A nanobody against an AsnC family transcriptional regulator

The binder covers a helix of the target, the strand beside it and the loop that joins them. The target is an AsnC family transcriptional regulator from Actinomycetes, possibly a single domain of it, and the binder is a nanobody, numbered sequentially along its chain. Nothing here is measured: every structure and every effect on binding is a model's prediction.

Target: MAEALGIAPSTCLERVRALRQRGILTGFHADVDLAAIGRGLQAMIAVRVRPPTRSVIEAFRDFVERMPEVVSVFVLTGPDDFLIHVAVRDTDHLHAVVLDKLTKRPELADVRTSIVFDHRRKRVVRPS

Starting design: QVQLVESGGGSVQAGGSLRLSCAASGSTSGIYEMGWYRQAPGKQRELVAAITSSGKTDYADFVKGRFTISRDNAKNTVYLQMNSLKPEDTAVYYCKAVNISGDLIDLYRLYWGQGTQVTVSS

Here is the predicted structure of the unmutated complex.
């Protein structure tokens, strides 16, 4: 990267360190082709828990984060408490995730599941 | 949409029996599993028993053969026969149904009843 930009390697590293120290650059991640790793079926799972207390929300979030099928979790305001992005092999695997894991939780008040037909992620985010 | 109505709760002496019923109505053809949960004051809701549409059952460890879940597919009704009741079984008992839709939108839905009180006096 530094040679492509005409910058010395040590200067590039110093700039990356500065962004990390400021909290602007929080990490490094690869983009993964989910189909290439055998997880070509994606779903969005909206969940409402009862009661929606801090302890129940935190316990459910921790449970979901430990699930290997989960790509990301959003904790929400509004009628749903969570939006869970999963990547699975096929519909049988999706059935197991929802029926054998999620709906077994006694705090689960409601669940809604939608298959993802298209997912686009913007790689460049500009400051407003 | 599925509606669940519980009945059969009430008060009994320790050692007594009760039979809970949960009737499902509405769009019931997709119901995969029905079951009973309970919640005592100040405690978390917990599974008691569940039964799938194929008849496979699952019981909580505290049941220890005292409760039996059964299903009448013709009436879309599940029953919980509760024998040898103990004061610690005192709780509100809730019916749950898990539905699998044929639609790609909202493939899975979860429904709860309003609950029925079970009180076991010593």

We begin with Tyr108→Leu in the binder's CDR3. The tyrosine lies against target Leu94, His95, Val98, Leu99 and Thr113 and hydrogen bonds to His95. Of the two, the starting design is the better predicted binder. Leucine touches target Thr103 and Val111 and pairs with the Val111 backbone, but the pose shifts and backbone bonds elsewhere break. It is probably too small to span the helix face.

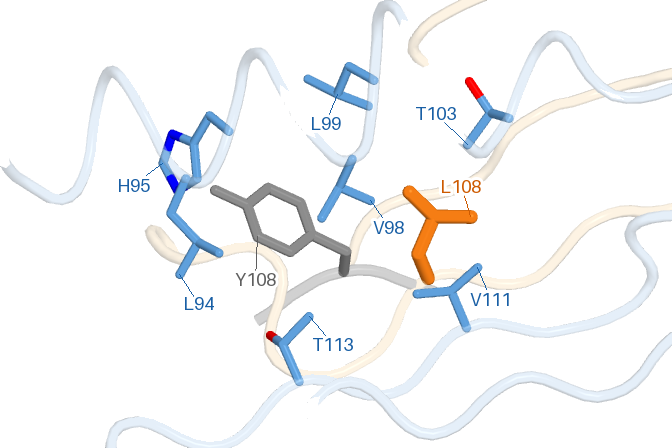
Tyr108→Leu near target His95, Leu99 and Val111, with the old side chain gray, the new one orange and target residues blue. Throughout, dashed lines are the polar contacts of just the one model drawn; the description keeps to bonds found in a majority of the models.

Also from the start comes Glu33→Lys/Ile100→Thr/Tyr108→Arg. Binder Glu33, in CDR1, forms a salt bridge with target Lys104, Ile100 rests on target Leu99, and Tyr108 covers the helix. Predicted affinity declines sharply, and no reliable pose emerges. Lysine facing lysine and arginine on a greasy patch are both plausible causes.

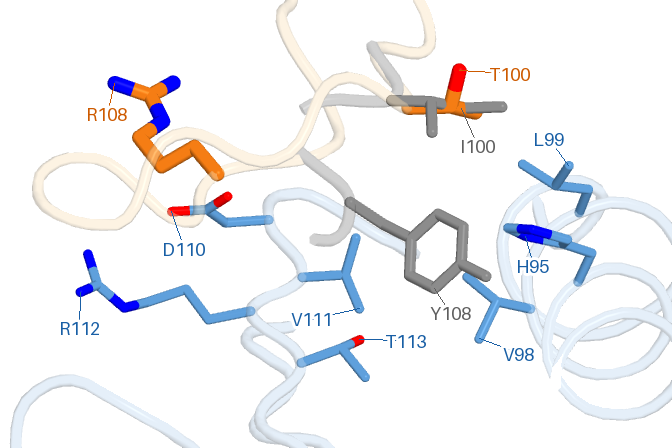
Tyr108→Arg/Ile100→Thr laid onto the earlier pose, near target His95, Val98 and Leu99.

Next is Ile105→Glu/Asp106→Gln/Tyr108→Trp, all in CDR3. Ile105 grazes target Thr113, Asp106 pairs with target Arg112 and the Thr113 backbone, and Tyr108 sits on the helix. Modelled engagement intensifies, and this becomes the best design so far. Glu105 takes over the Arg112 salt bridge, while Gln106 keeps the backbone bond and reaches target His95. Tryptophan stretches from the helix to target Val111, bonding to its backbone. The broad ring seems well suited, though the three changes share the credit.

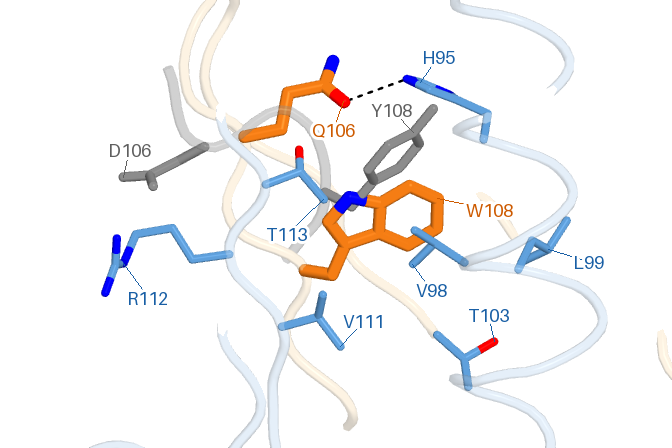
Tyr108→Trp/Asp106→Gln near target His95, Leu99, Val111 and Arg112.

On that design we try Leu107→Val/Arg109→Pro/Leu110→Phe. Binder Leu107 brushes target Val111, and Arg109 forms a salt bridge with target Asp110. Leu110 nestles against target Thr103, Leu108 and Ala109, bonding to the Ala109 backbone. The better predicted binder is the best design so far. Valine meets target Arg112 and phenylalanine reaches Val111, but the Asp110 bridge and Ala109 bond vanish. Proline, lacking an amide hydrogen, may also disturb the strand pairing.

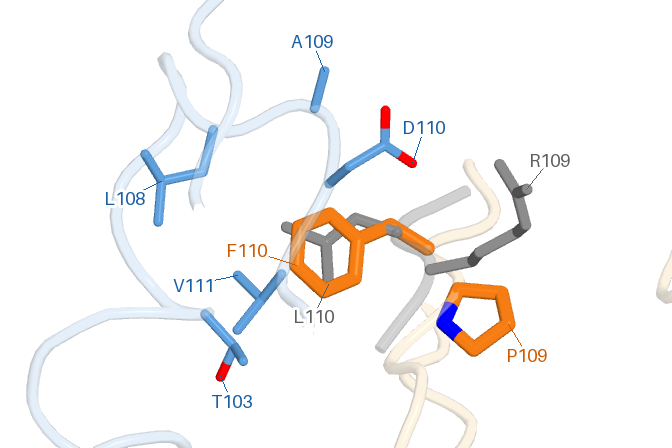
Leu110→Phe/Arg109→Pro near target Thr103, Ala109 and Asp110.

Thr52→Phe alters a CDR2 residue that only skims target Leu99. Computed affinity declines. The ring settles on Leu99, but binder Glu33 loses its hold on both Leu99 and Lys104, the lysine pairing with binder Asp58 instead. The added bulk appears to displace a neighbor.

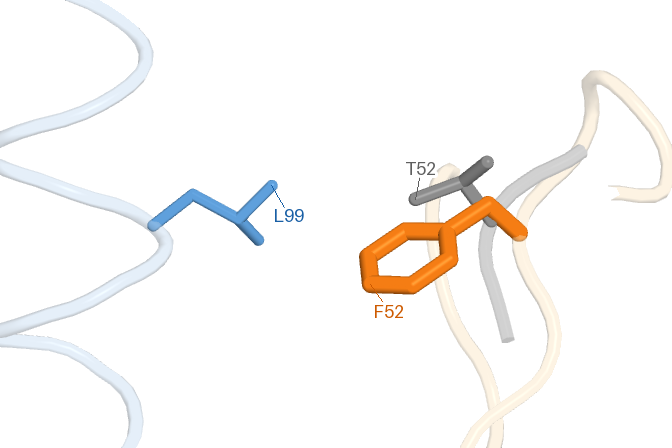
Thr52→Phe beside target Leu99.

Leu110→Arg replaces the binder leucine tucked among target Thr103, Leu108 and Ala109. Predicted engagement wanes. Arginine hydrogen bonds to the backbone of target Thr103, Arg105, Pro106 and Leu108, yet the Ala109 bond goes, and binder Glu33 and Tyr37 let go of Lys104. The new bonds probably cannot repay burying a charge.

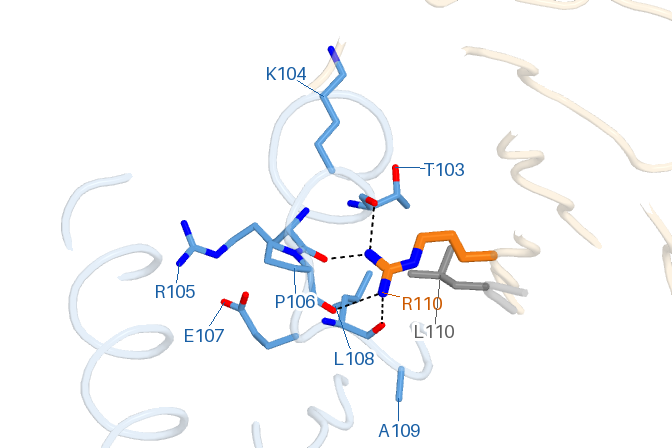
Leu110→Arg near target Thr103, Arg105, Pro106 and Leu108.

With Glu33→Ile, we change a binder residue that touches target Leu99, pairs with Lys104 and sits near the like-charged Asp100. The model favors the best design so far over the variant. Isoleucine keeps only the Leu99 contact, and binder Asp58 picks up Lys104. With that charge still paired, the contacts do not clearly explain the decline.

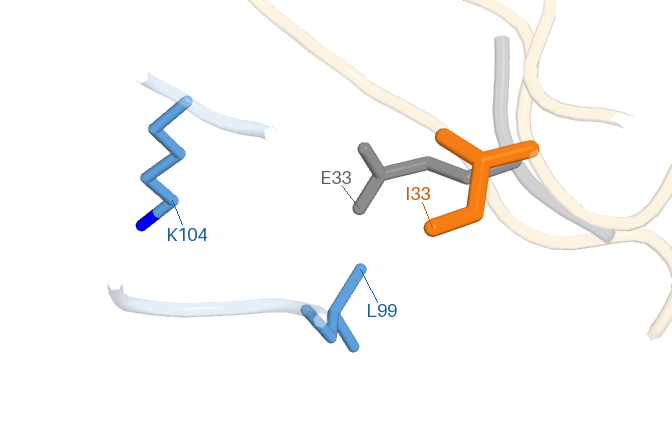
Glu33→Ile near target Leu99 and Lys104.

The next step is Lys56→Trp/Leu107→Val/Trp108→Tyr. Binder Lys56, in CDR2, grazes target Asp100, Leu107 grazes Val111, and Trp108 spans helix and strand. Expected affinity declines. Trp56 finds no lasting partner, valine touches target Arg112, and tyrosine keeps the tryptophan's contacts while hydrogen bonding to His95. The smaller ring may fill the site less well, but this step does not isolate it.

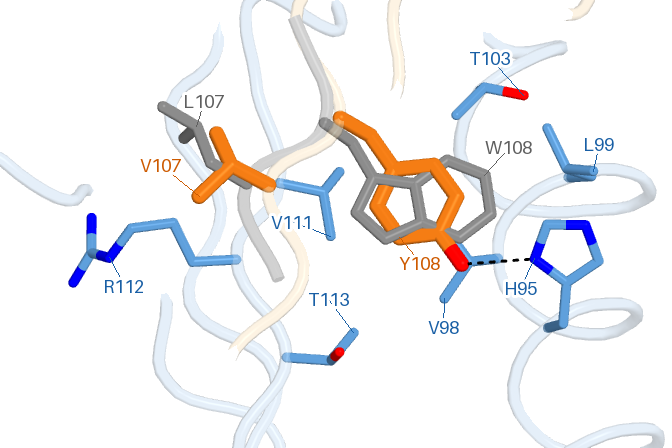
Trp108→Tyr/Leu107→Val near target His95, Leu99, Val111 and Arg112.

Now Leu110→Phe is made alone, where the binder leucine meets target Thr103, Leu108 and Ala109. Modelled engagement wanes. The ring adds target Val111 but again gives up the backbone bond to Ala109, suggesting that a rigid, bulky group pushes the main chains apart.

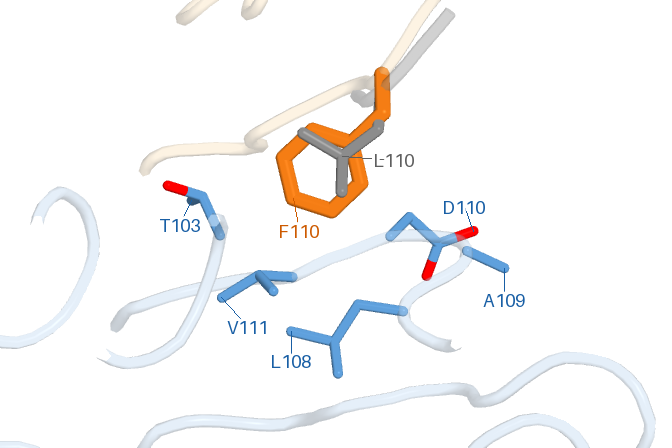
Leu110→Phe near target Thr103, Leu108, Ala109 and Val111.

Then comes Asp58→Asn/Val98→Tyr/Leu110→Asn. Binder Asp58 lies near target Asp100, while binder Val98 and Leu110 both press on target Thr103. The best design so far is by far the better predicted binder, and the variant cannot be placed with confidence. Crowding at 98 or lost hydrophobic packing at 110 could be responsible.

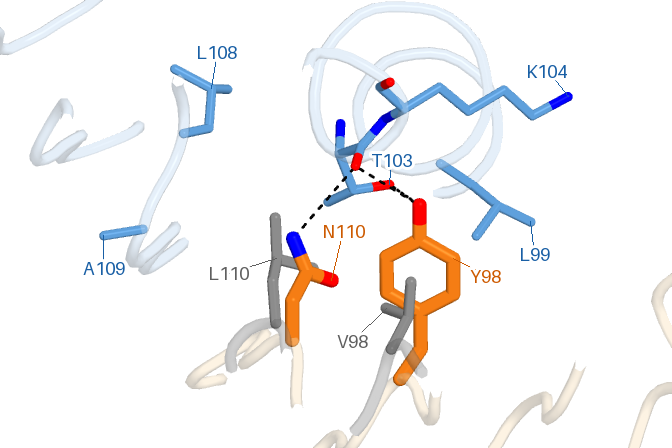
Leu110→Asn/Val98→Tyr near target Leu99, Thr103 and Leu108.

In Glu105→Lys/Leu107→Pro/Leu110→Met, the binder glutamate pairs with target Arg112, Leu107 skims Val111, and Leu110 sits against Thr103, Leu108 and Ala109. Computed affinity falls steeply, leaving the binding mode uncertain. Lysine would face a like charge and proline could distort the paired strand, though no single change can be blamed.

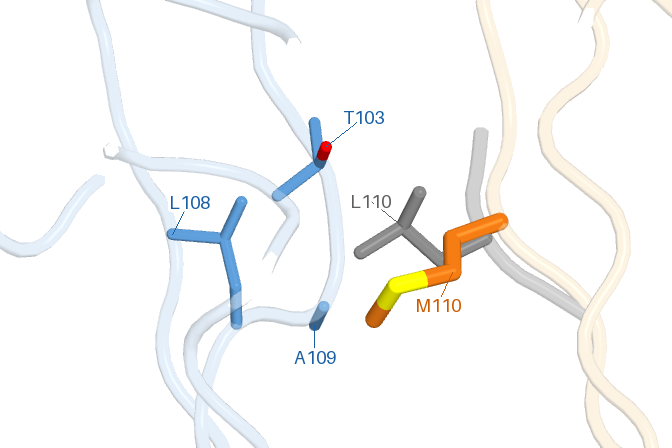
Leu110→Met laid onto the earlier pose, near target Thr103, Leu108 and Ala109.

Tyr32→Leu/Glu33→Asn/Lys96→Ser alters two CDR1 residues and one in CDR3. Binder Tyr32 and Glu33 touch target Leu99, Glu33 also pairs with Lys104, and Lys96 hydrogen bonds to the target's Thr103 backbone. Predicted engagement wanes drastically, with no trustworthy pose. Serine is presumably too short for the Thr103 bond, but the neighboring changes cloud that reading.

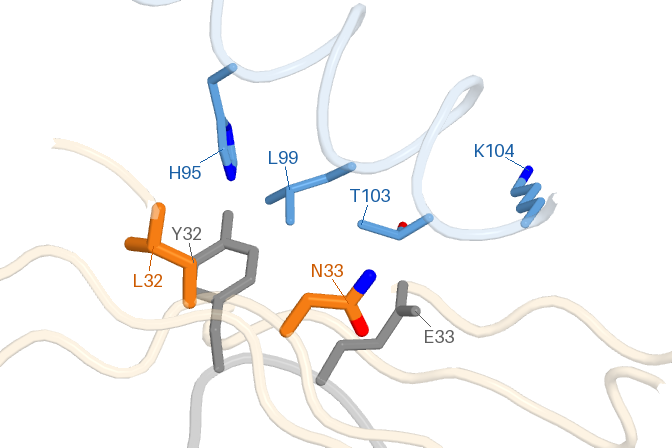
Glu33→Asn/Tyr32→Leu near target His95, Leu99, Thr103 and Lys104.

Tyr32→Arg/Val98→Thr/Leu110→Asp changes the binder tyrosine on target Leu99 and the valine and leucine on target Thr103. The prediction strongly favors the best design so far, and the variant has no dependable placement. Making all three more polar probably strips the hydrophobic patch of its partners.

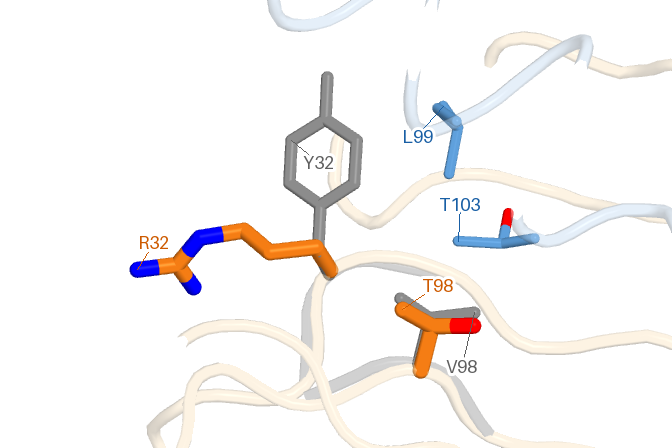
Tyr32→Arg/Val98→Thr laid onto the earlier pose, near target Leu99 and Thr103.

We then take Leu110→Met alone, at the binder position enclosed by target Thr103, Leu108 and Ala109. Predicted affinity improves, and the change is carried forward. Methionine keeps those contacts and the Ala109 backbone bond, and adds target Asp110. A flexible, uncharged chain seems to fit where phenylalanine and arginine upset the pairing. The earlier collapse with methionine therefore likely came from its companion changes.

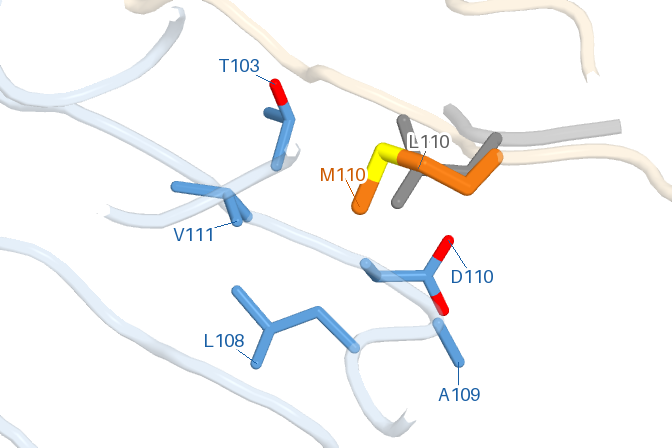
Leu110→Met near target Thr103, Leu108, Ala109 and Asp110.

On this background comes Tyr32→Ala/Thr52→Asp/Ile100→Val. Binder Tyr32 now rests on target His95 and Leu99, Thr52 has no persistent contact, and Ile100 grazes His95. Modelled engagement intensifies, giving a new best design so far. Alanine and aspartate merely brush target Leu99 and valine makes no stable contact, but binder Lys56 gains a salt bridge with target Asp100. Less bulk may let CDR2 settle closer, though the contributions cannot be separated.

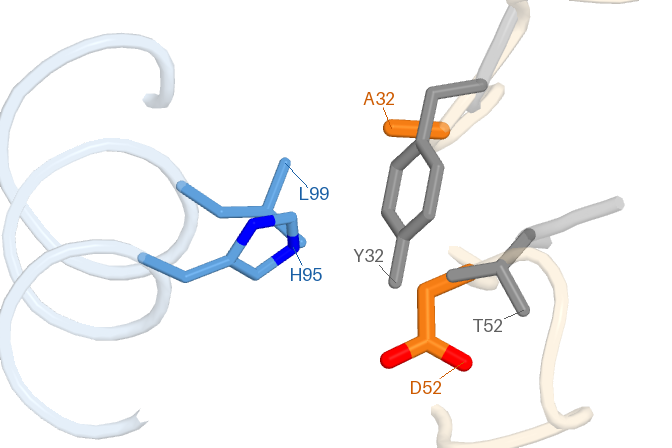
Tyr32→Ala/Thr52→Asp near target His95 and Leu99.

Leu107→Arg replaces a binder side chain that hardly reaches target Val111. Neither design is the clearly better predicted binder, so leucine stays. Arginine pairs with target Asp110, but binder Arg109 loses that same bridge, and the new charge lies near target Arg112. It looks like an even trade.

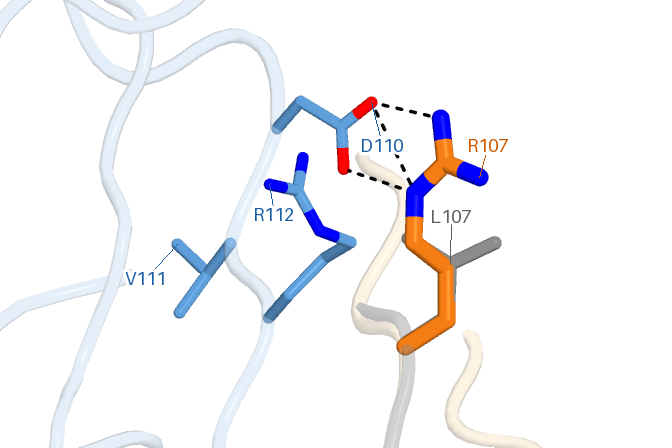
Leu107→Arg near target Asp110, Val111 and Arg112.

Glu33→Ala removes the binder glutamate that lies on target Leu99, pairs with Lys104 and neighbors Asp100. Expected affinity holds about steady, and glutamate is retained. Alanine just brushes Leu99, while binder Lys96 gains a bond to the target's Arg105 backbone. The Glu33 bridge seems dispensable here, so the earlier isoleucine result may reflect its branched shape or the different background.

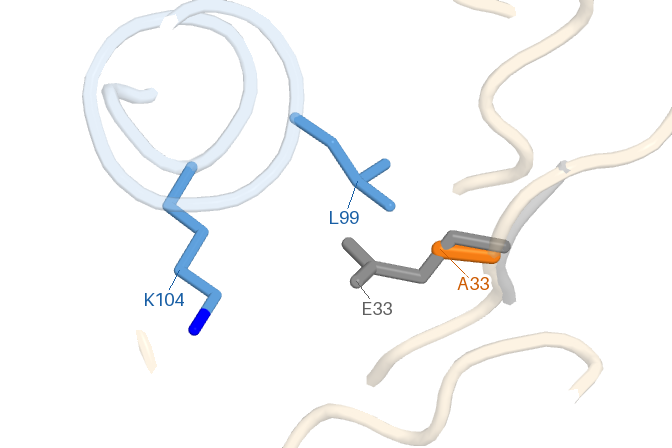
Glu33→Ala near target Leu99 and Lys104.

In Lys56→Asn/Gln106→Lys/Met110→Phe, binder Lys56 pairs with target Asp100, Gln106 bonds to the Thr113 backbone, and Met110 fills the site by Ala109 and bonds to its backbone. Predicted engagement wanes, and the changes are dropped. Lys106 preserves its backbone bond, but asparagine loses Asp100, and phenylalanine once more gains target Val111 while losing the Ala109 bond. Either loss could contribute.

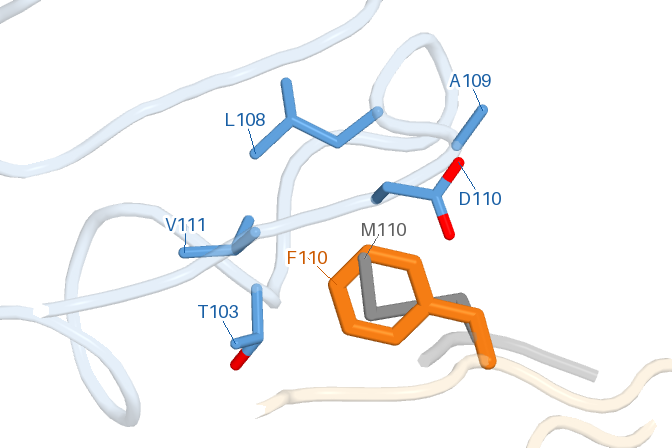
Met110→Phe near target Thr103, Leu108, Ala109 and Val111.

The best design overall carries Tyr32→Ala/Thr52→Asp/Ile100→Val/Ile105→Glu/Asp106→Gln/Tyr108→Trp/Leu110→Met. It is predicted to bind far better than the start, with a confidently modelled interface.

Final design: QVQLVESGGGSVQAGGSLRLSCAASGSTSGIAEMGWYRQAPGKQRELVAAIDSSGKTDYADFVKGRFTISRDNAKNTVYLQMNSLKPEDTAVYYCKAVNVSGDLEQLWRMYWGQGTQVTVSS

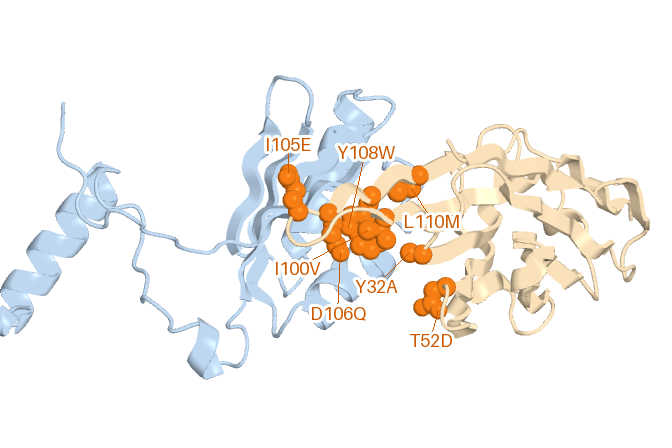
The whole final complex, with the target pale blue, the binder pale orange and side chains that differ from the start as orange spheres.

Against this target, the predictions favor a CDR3 that pairs with the backbone at target Ala109, Val111 and Thr113 and covers the adjacent hydrophobic surface. They favor a large aromatic at binder 108, over target His95, Val98 and Leu99, and a flexible nonpolar chain at binder 110, where methionine does best. Around these, the favored design keeps binder Val98 and Lys96 on target Thr103, and framework Tyr37 on target Lys104 and Pro106.

At the rim, it matches binder Glu105 with target Arg112, Arg109 with Asp110, and Lys56 with Asp100. Binder Asp58 and Glu33 meet target Lys104, though alanine serves about as well at 33. The predictions disfavor leucine at binder 108, phenylalanine or arginine at 110, phenylalanine at 52 and isoleucine at 33. Less certainly, since these come only in combination, they argue against prolines in the paired strand, reversed rim charges and polar replacements over the hydrophobic patch.